# Reading a nanobody interface, mutant by mutant

Our target was an ABM domain-containing protein from Bacillota.

Target sequence: MFVRVVTFKSKEGKEERVRKLGRETLVPINKEAGSVQVYFLEPHADNDSFGVVSVWKEHETLETMKNSERYRALIQGLAPLVGSLTDTVYVSE

Starting nanobody, numbered sequentially like the target: EVQLVESGGGLVQPGRSLTLSCAASGFTFDDGYTGWYRQAPGKQRELVAAIFGELTFYADSVKGRFTISRDNAKNSIYLQMNSLRPEDTALYYCARYKDDKDDDDELYWGQGTQVTVSS

Co-folded model of the target and the binder:
Amino acid sequence: MFVRVVTFKSKEGKEERVRKLGRETLVPINKEAGSVQVYFLEPHADNDSFGVVSVWKEHETLETMKNSERYRALIQGLAPLVGSLTDTVYVSE
Amino acid sequence: EVQLVESGGGLVQPGRSLTLSCAASGFTFDDGYTGWYRQAPGKQRELVAAIFGELTFYADSVKGRFTISRDNAKNSIYLQMNSLRPEDTALYYCARYKDDKDDDDELYWGQGTQVTVSS
């Protein structure tokens, strides 16, 4: 299994727009692309980062989604709302 | 306060290469969005390539020929342009989103660097 962890720090005052984008578009696009499990992550305590964790059976399916026009457009919609973004893929049994 | 300065443009023959640079002052390039845009005469400004964290994005017309990269130590981003074609002729701009509280999705723009691909 491949586990993709994406985190992004909302710019001040953009948190509700980031939350809405995450729940309404980021989670669904991963599910529609074939992710077996998707979690939207919200900040907790002093952590101010949001995120998406997605689980994939095949790395090729994840890469196909990342290269899609729909995903690119969605990530460009995220870009004005956040100051940083990290993207890490792990292998899990 | 924020400045973006593009360089590296010029007149080149088709099939040649150029590297554009965008240096920032008044802020530090972090893992936020920065993009290269271009505007040909009589056309609208279009996205060419962008970098956002570890993600890179390319217009279909330049995919496989152009490469965007970021050097945080030099506070700069680069656009490597290979196999240049006459249709790549344009004024190339570096841009990033403003860091303000308003719901305005405005970009800071550089002044641009001209790329002309001609025989």

Every structure and every verdict on binding here came from computation, and none was checked by experiment.

## CDR2, CDR3 and the target around Pro80

Let's begin with a double mutant of the binder: glycine 53 to arginine in CDR2, and aspartate 103 to proline in CDR3. The old residues had only grazed the target's Leu85 and Lys14, respectively. Predicted affinity was about the same, so the starting design stayed. The binder shifted its pose, with Arg53 hydrogen bonding to the backbone of target Gly83 and resting on Ser84, and Pro103 lying against target Gly77 and Pro80. Contacts came and went elsewhere, and may simply have balanced out.

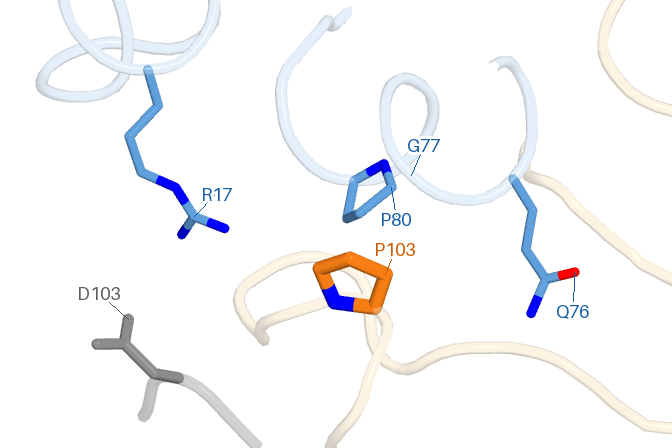
Aspartate 103 to proline, with the old binder laid onto the new pose, the old side chain gray, the new one orange, and target Arg17, Gln76, Gly77 and Pro80 blue. Dashes in these pictures mark polar contacts in a single prediction; a bond that most other predictions lack is treated as absent in the text.

Next came tyrosine 97 to aspartate, in CDR3, where the tyrosine had rested on the target's helical Ala79 and Pro80. The calculation strongly disfavored it. No reliable binding pose emerged, plausibly because a short, charged side chain could not cover that nonpolar patch as a ring did.

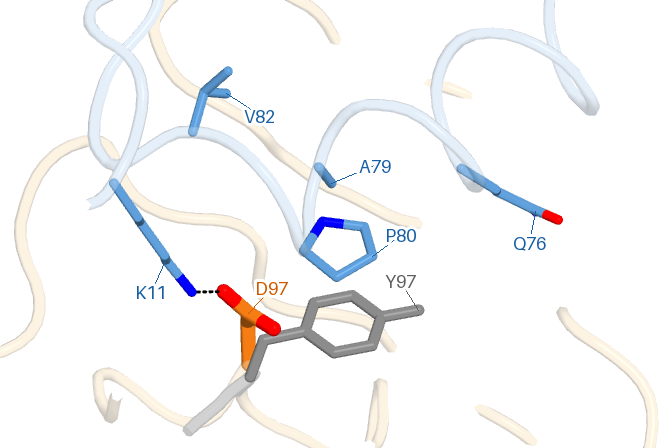
Tyrosine 97 to aspartate, near target Gln76, Ala79 and Pro80.

What about aspartate 105 to glutamate? This CDR3 aspartate had formed a salt bridge with target Arg17 and leaned on Pro80. Predicted binding hardly moved, and the mutation was set aside. Glutamate kept both contacts and bridged to target Lys14 as well, but the extra charge pair brought no clear benefit in this design.

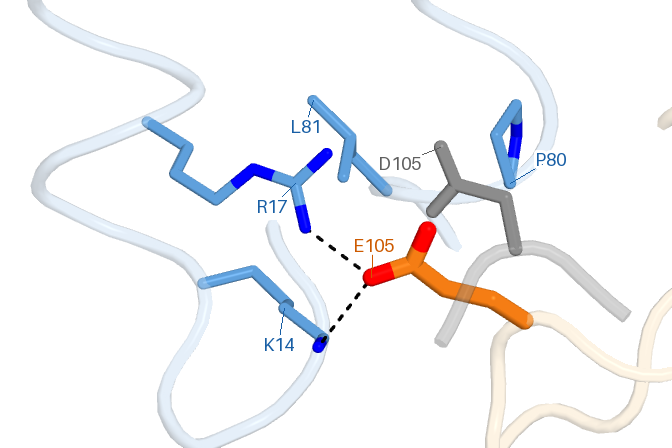
Aspartate 105 to glutamate, beside target Lys14, Arg17 and Pro80.

The following mutant combined glycine 53 to valine with lysine 101 to histidine. The glycine had brushed target Leu85, while the CDR3 lysine had lain against target Glu12 in a salt bridge. Predicted affinity was far lower, and the complex could not be modelled with confidence. Crowding by valine or loss of the positive charge could each have contributed.

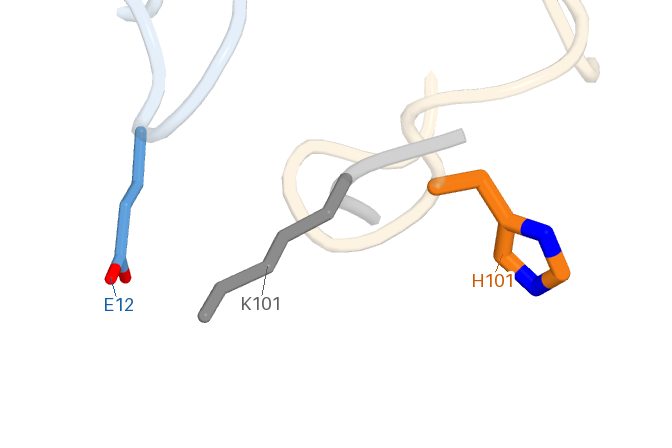
Lysine 101 to histidine, laid onto the earlier design's pose near target Glu12.

## CDR2 between the target's strand and helix

Now consider glutamate 54 to threonine in CDR2, with aspartate 99 to lysine in CDR3. The old residues had made only glancing contact with target Asp87 and Lys11, respectively. This pair was predicted to boost binding, and it became the best design so far. Thr54 hydrogen bonded to the backbone of Asp87, in a target strand, while Lys99 still scarcely reached Lys11. Binder Leu55 and Phe57 also gained contacts with target Asp87 and Tyr71, respectively. Replacing an acid near another acid with a hydrogen bond donor made chemical sense, although neither mutation was tested alone.

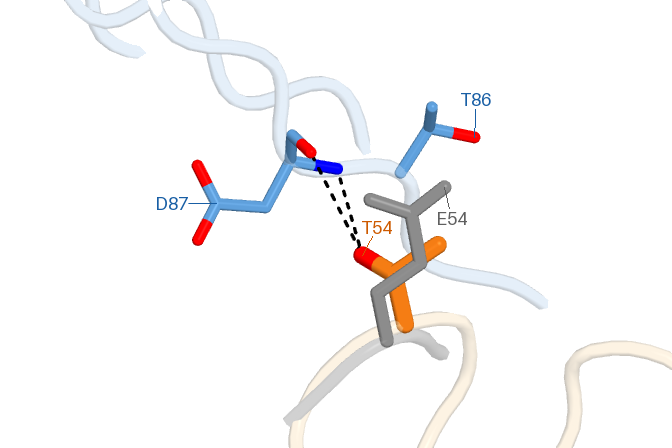
Glutamate 54 to threonine, next to target Thr86 and Asp87.

On that background came tyrosine 33 to threonine in CDR1 and phenylalanine 57 to asparagine in CDR2. The tyrosine had touched target Ala79, and the phenylalanine had covered Tyr71, Arg72 and Ile75 on the target's helix. The mutant was expected to reduce affinity sharply. It had no dependable pose, perhaps because two small polar residues could not replace the packing of two rings.

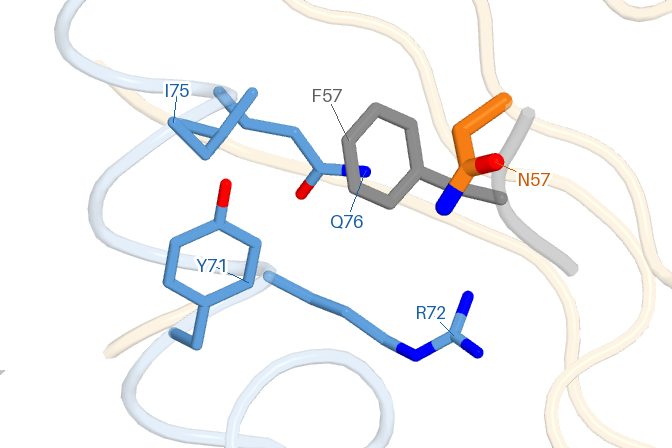
Phenylalanine 57 to asparagine, facing target Tyr71, Arg72 and Ile75.

Then came glycine 53 to isoleucine, on its own, where the glycine had just skimmed target Leu85. This was heavily disfavored by the calculation, with no convincing pose. Size alone seemed an incomplete explanation, since arginine had been tolerated in a double mutant with a shifted pose. Isoleucine and valine both branch right beside the backbone, and the loop may have lacked room for that shape.

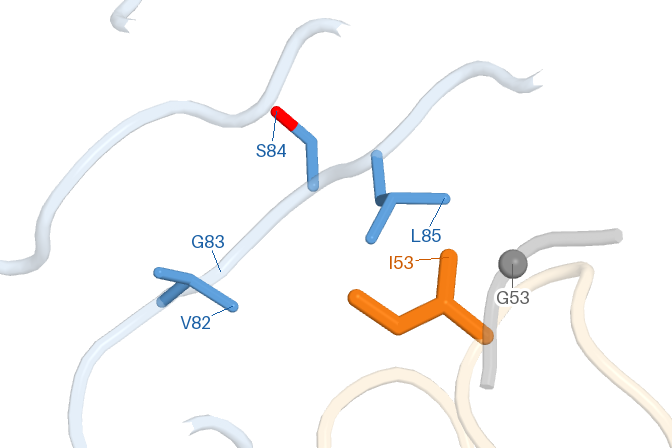
Glycine 53 to isoleucine, alongside target Val82, Gly83, Ser84 and Leu85.

Two positions along was leucine 55 to proline. The leucine had spanned the target's helix and strand, touching Ile75, Leu85 and Asp87. Predicted affinity was lower. Proline held the strand contacts but lost Ile75, and binder Thr54 traded its hydrogen bond to target Asp87 for one to Leu85. The short, rigid ring probably both lacked the reach and reshaped the loop.

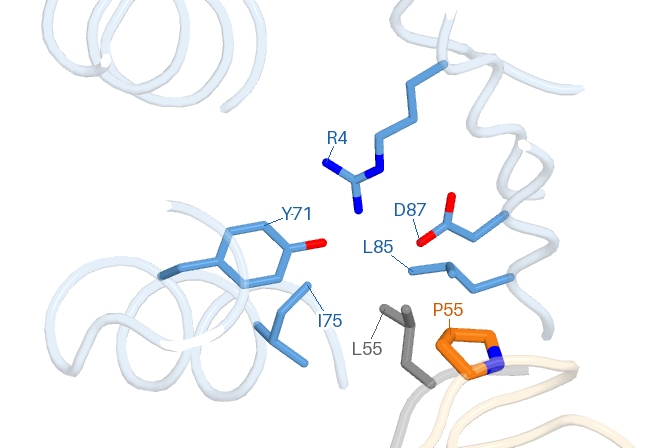
Leucine 55 to proline, among target Ile75, Leu85 and Asp87.

Take next phenylalanine 57 to isoleucine, replacing the ring that lay across target Tyr71, Arg72 and Ile75. The calculation favored it, making this the best design so far. Isoleucine kept Arg72 and Ile75 and gave up Tyr71. Around it, binder Leu47 in the framework met target Gln76, binder Phe52 exchanged target Ile75 for Ser84, and binder Leu55 left target Asp87. A more compact hydrophobic residue may have let the surfaces settle together better.

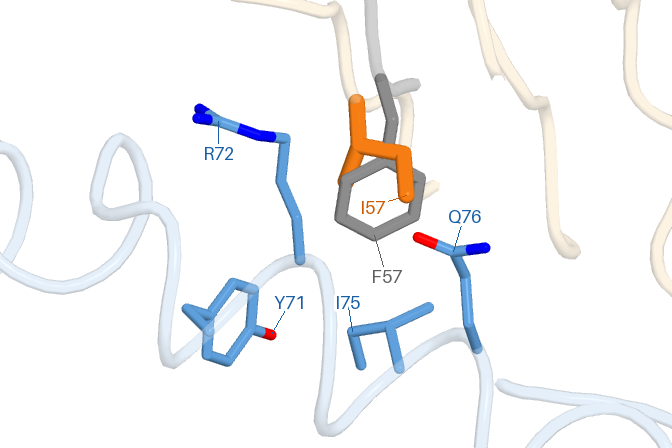
Phenylalanine 57 to isoleucine, against target Tyr71, Arg72, Ile75 and Gln76.

## CDR3 and the target's charged patch

With Ile57 carried forward, we return to CDR3 for tyrosine 97 to arginine. The ring had still been sitting on target Ala79 and Pro80. The mutation was predicted to diminish binding. Arginine reached both residues, but binder Asp105 lost its salt bridge with target Arg17. The long side chain presumably supplied some packing while its positive charge disturbed the nearby charge pairing.

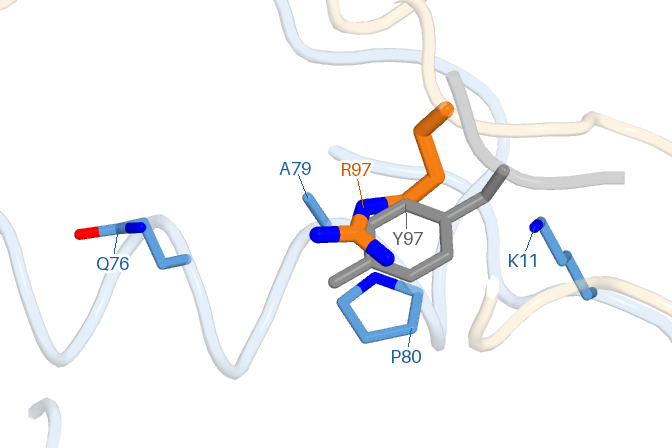
Tyrosine 97 to arginine, near target Lys11, Ala79 and Pro80.

Aspartate 104 to serine changed a residue that had only brushed target Lys14 and Pro80. The calculation was essentially indifferent, so the aspartate stayed. Serine made no lasting contact and binder Asp31 slipped off target Ser84, suggesting that neither interaction mattered much here.

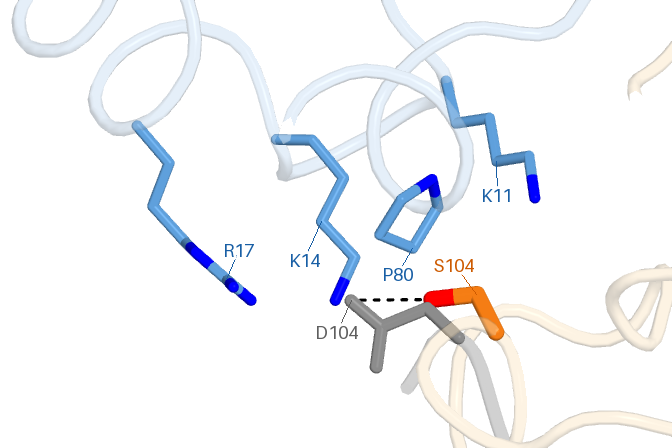
Aspartate 104 to serine, with target Lys11, Lys14, Arg17 and Pro80.

Another mutant paired tyrosine 33 to methionine with lysine 101 to asparagine. The tyrosine had rested on target Ala79, and by now the lysine only grazed target Glu12 and Lys14. Together they were expected to reduce affinity. Met33 still touched Ala79, and Asn101 met target Lys11 and hydrogen bonded to the backbone of Glu12. Once again, though, binder Asp105 lost its bridge to target Arg17, a possible cause that could not be assigned to either mutation.

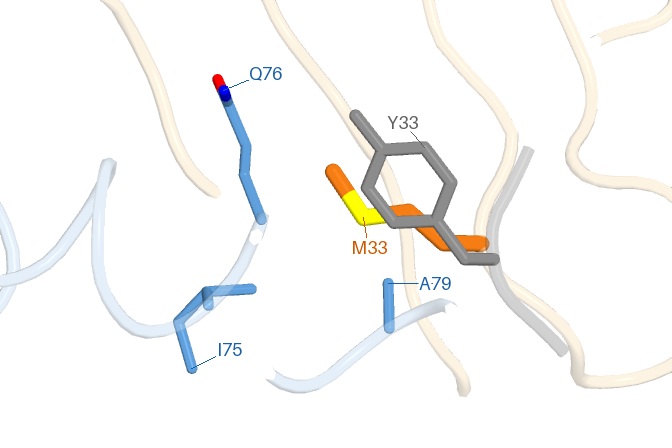
Tyrosine 33 to methionine, beside target Ile75, Gln76 and Ala79.

Aspartate 105 to glutamate then came up again. In the best design so far, the aspartate's only steady contact had been its salt bridge with target Arg17. Predicted affinity was higher, and the mutation was kept. Glutamate bridged to both Lys14 and Arg17 of the target and lay against Lys14 and Pro80. Binder Lys101 regained its bridge to target Glu12, and the backbone hydrogen bond to target Lys11 passed from binder Lys98 to Asp104. The longer acid had made the same two bridges earlier without a clear gain, so its value apparently depended on the mutations adopted in between.

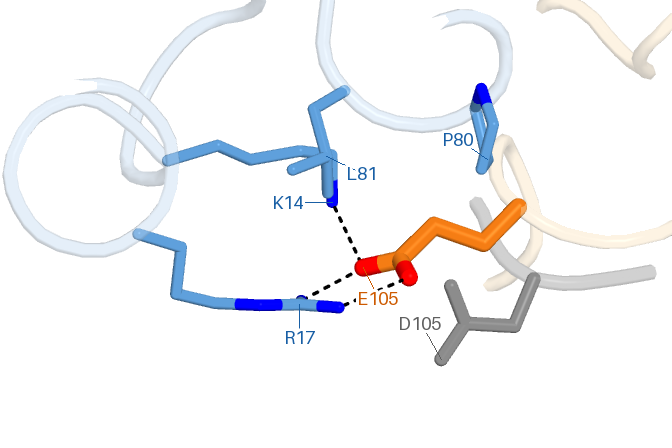
Aspartate 105 to glutamate, among target Lys14, Arg17, Pro80 and Leu81.

From there came lysine 101 to aspartate, together with glutamate 105 to aspartate. The lysine had paired with target Glu12, and the glutamate with target Lys14 and Arg17. This mutant was disfavored by the calculation. Asp101 had no stable partner, while Asp105 kept Arg17 and Pro80 but fell short of Lys14. Either lost salt bridge, or both, could have accounted for the result.

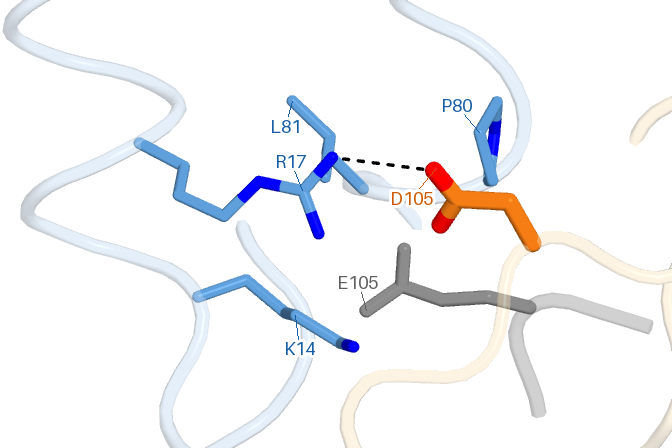
Glutamate 105 to aspartate, facing target Lys14, Arg17 and Pro80.

## The hydrophobic surface and its polar edges

Back in CDR2, we have phenylalanine 52 to leucine. The ring had contacted target Ala79, Val82, Ser84 and Leu85, where helix gives way to strand. The mutation was expected to enhance affinity, and this became the best design so far. Leucine retained the three nonpolar partners and let go of Ser84. It may have fitted that surface more comfortably, though the contacts alone did not explain the gain.

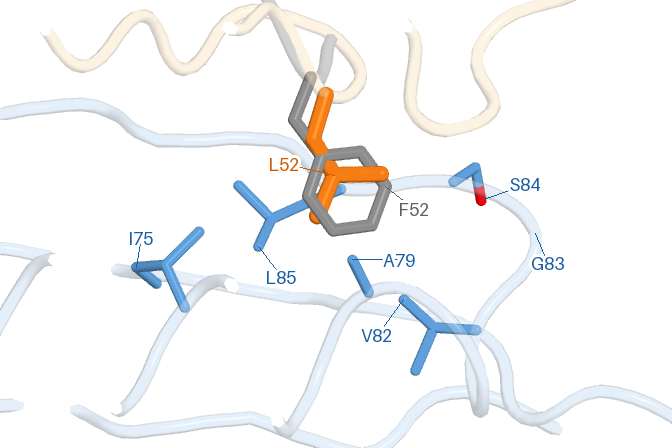
Phenylalanine 52 to leucine, near target Ala79, Val82, Ser84 and Leu85.

With Leu52 in place, the next mutant carried threonine 54 to isoleucine and alanine 59 to aspartate, both in CDR2. The threonine had hydrogen bonded to the target's backbone at Leu85 and Asp87, and the alanine had hardly reached target Arg72. Predicted affinity came out lower. Ile54 rested on Asp87 with neither hydrogen bond, and Asp59 remained at the fringe of Arg72. The lost bonds to the strand seemed the likelier cause, although the mutations were not separated.

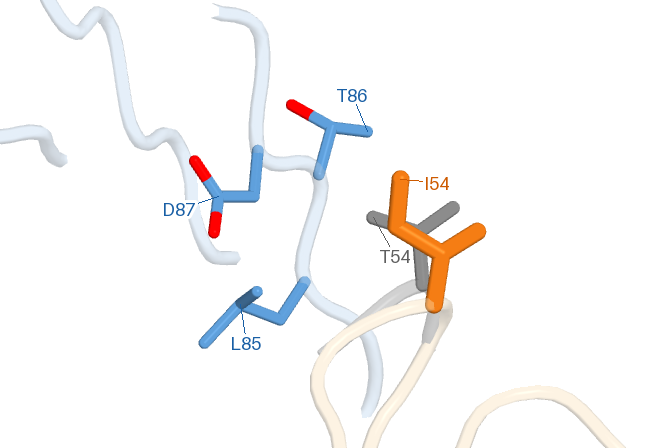
Threonine 54 to isoleucine, along target Leu85, Thr86 and Asp87.

And glutamate 105 to tryptophan? The glutamate had held target Lys14 and Arg17 in salt bridges while touching Pro80. The swap was predicted to diminish binding. Tryptophan contacted only target Lys11, and binder Asp104 lost its backbone hydrogen bond to that lysine. A bulky neutral ring was probably a poor match for two positive charges.

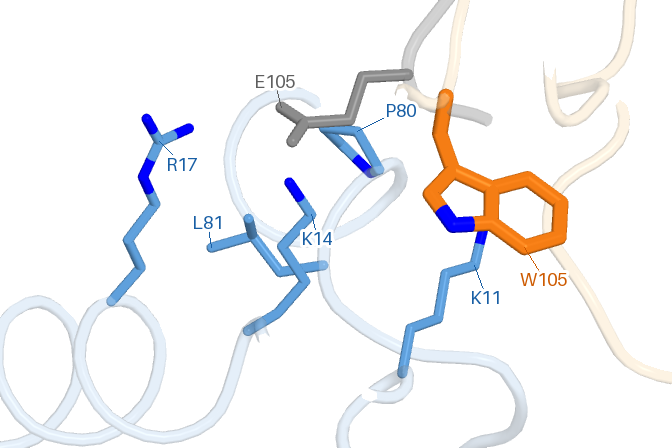
Glutamate 105 to tryptophan, with target Lys11, Lys14, Arg17 and Pro80.

Now take tyrosine 33 to aspartate with leucine 55 to lysine. The tyrosine had hydrogen bonded to target Gln76 and rested on Ala79, while the leucine had nestled against target Ile75 and Leu85. Predicted affinity was much lower, and no trustworthy pose remained. Both mutations put a charge where nonpolar surfaces had met, and either could have been costly.

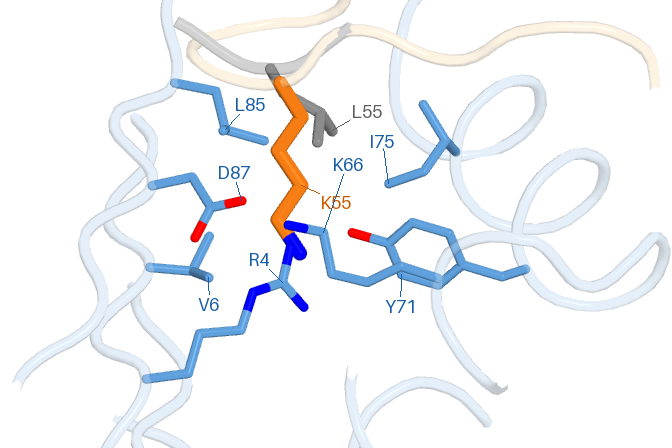
Leucine 55 to lysine, laid onto the earlier design's pose near target Ile75, Leu85 and Asp87.

## The whole interface

The best design overall was the one that introduced phenylalanine 52 to leucine. It also carried glutamate 54 to threonine, phenylalanine 57 to isoleucine, aspartate 99 to lysine and aspartate 105 to glutamate. Its predicted affinity was far higher than that of the starting nanobody, and its interface was modelled with confidence.

Final nanobody: EVQLVESGGGLVQPGRSLTLSCAASGFTFDDGYTGWYRQAPGKQRELVAAILGTLTIYADSVKGRFTISRDNAKNSIYLQMNSLRPEDTALYYCARYKKDKDDDEELYWGQGTQVTVSS

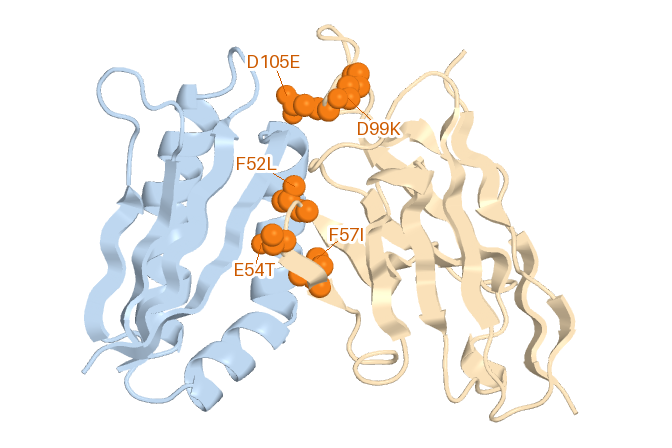
The whole final complex, with the target pale blue, the binder pale orange and the side chains that differ from the start as orange spheres.

So what did this target want from a binder? The predictions favored medium-sized hydrophobic side chains in CDR2: Leu52 on target Ala79, Val82 and Leu85, Leu55 between target Ile75 and Leu85, and Ile57 on target Arg72 and Ile75. Beside them, the favored designs had a small polar residue, Thr54, hydrogen bonded to the backbone of the target's strand.

They also kept two binder tyrosines, Tyr97 over target Ala79 and Pro80, and Tyr33 at target Gln76 and Ala79, although Tyr33 was only ever changed alongside another residue. At binder position 105, the calculation preferred an acid long enough to reach both Lys14 and Arg17 of the target, once the earlier mutations were in place.

The predictions argued against branching close to the backbone at binder position 53, proline at 55 and either charge at 97. They also disfavored double mutants that put small polar or charged residues on the hydrophobic surface, and mutants that gave up the salt bridge to target Arg17.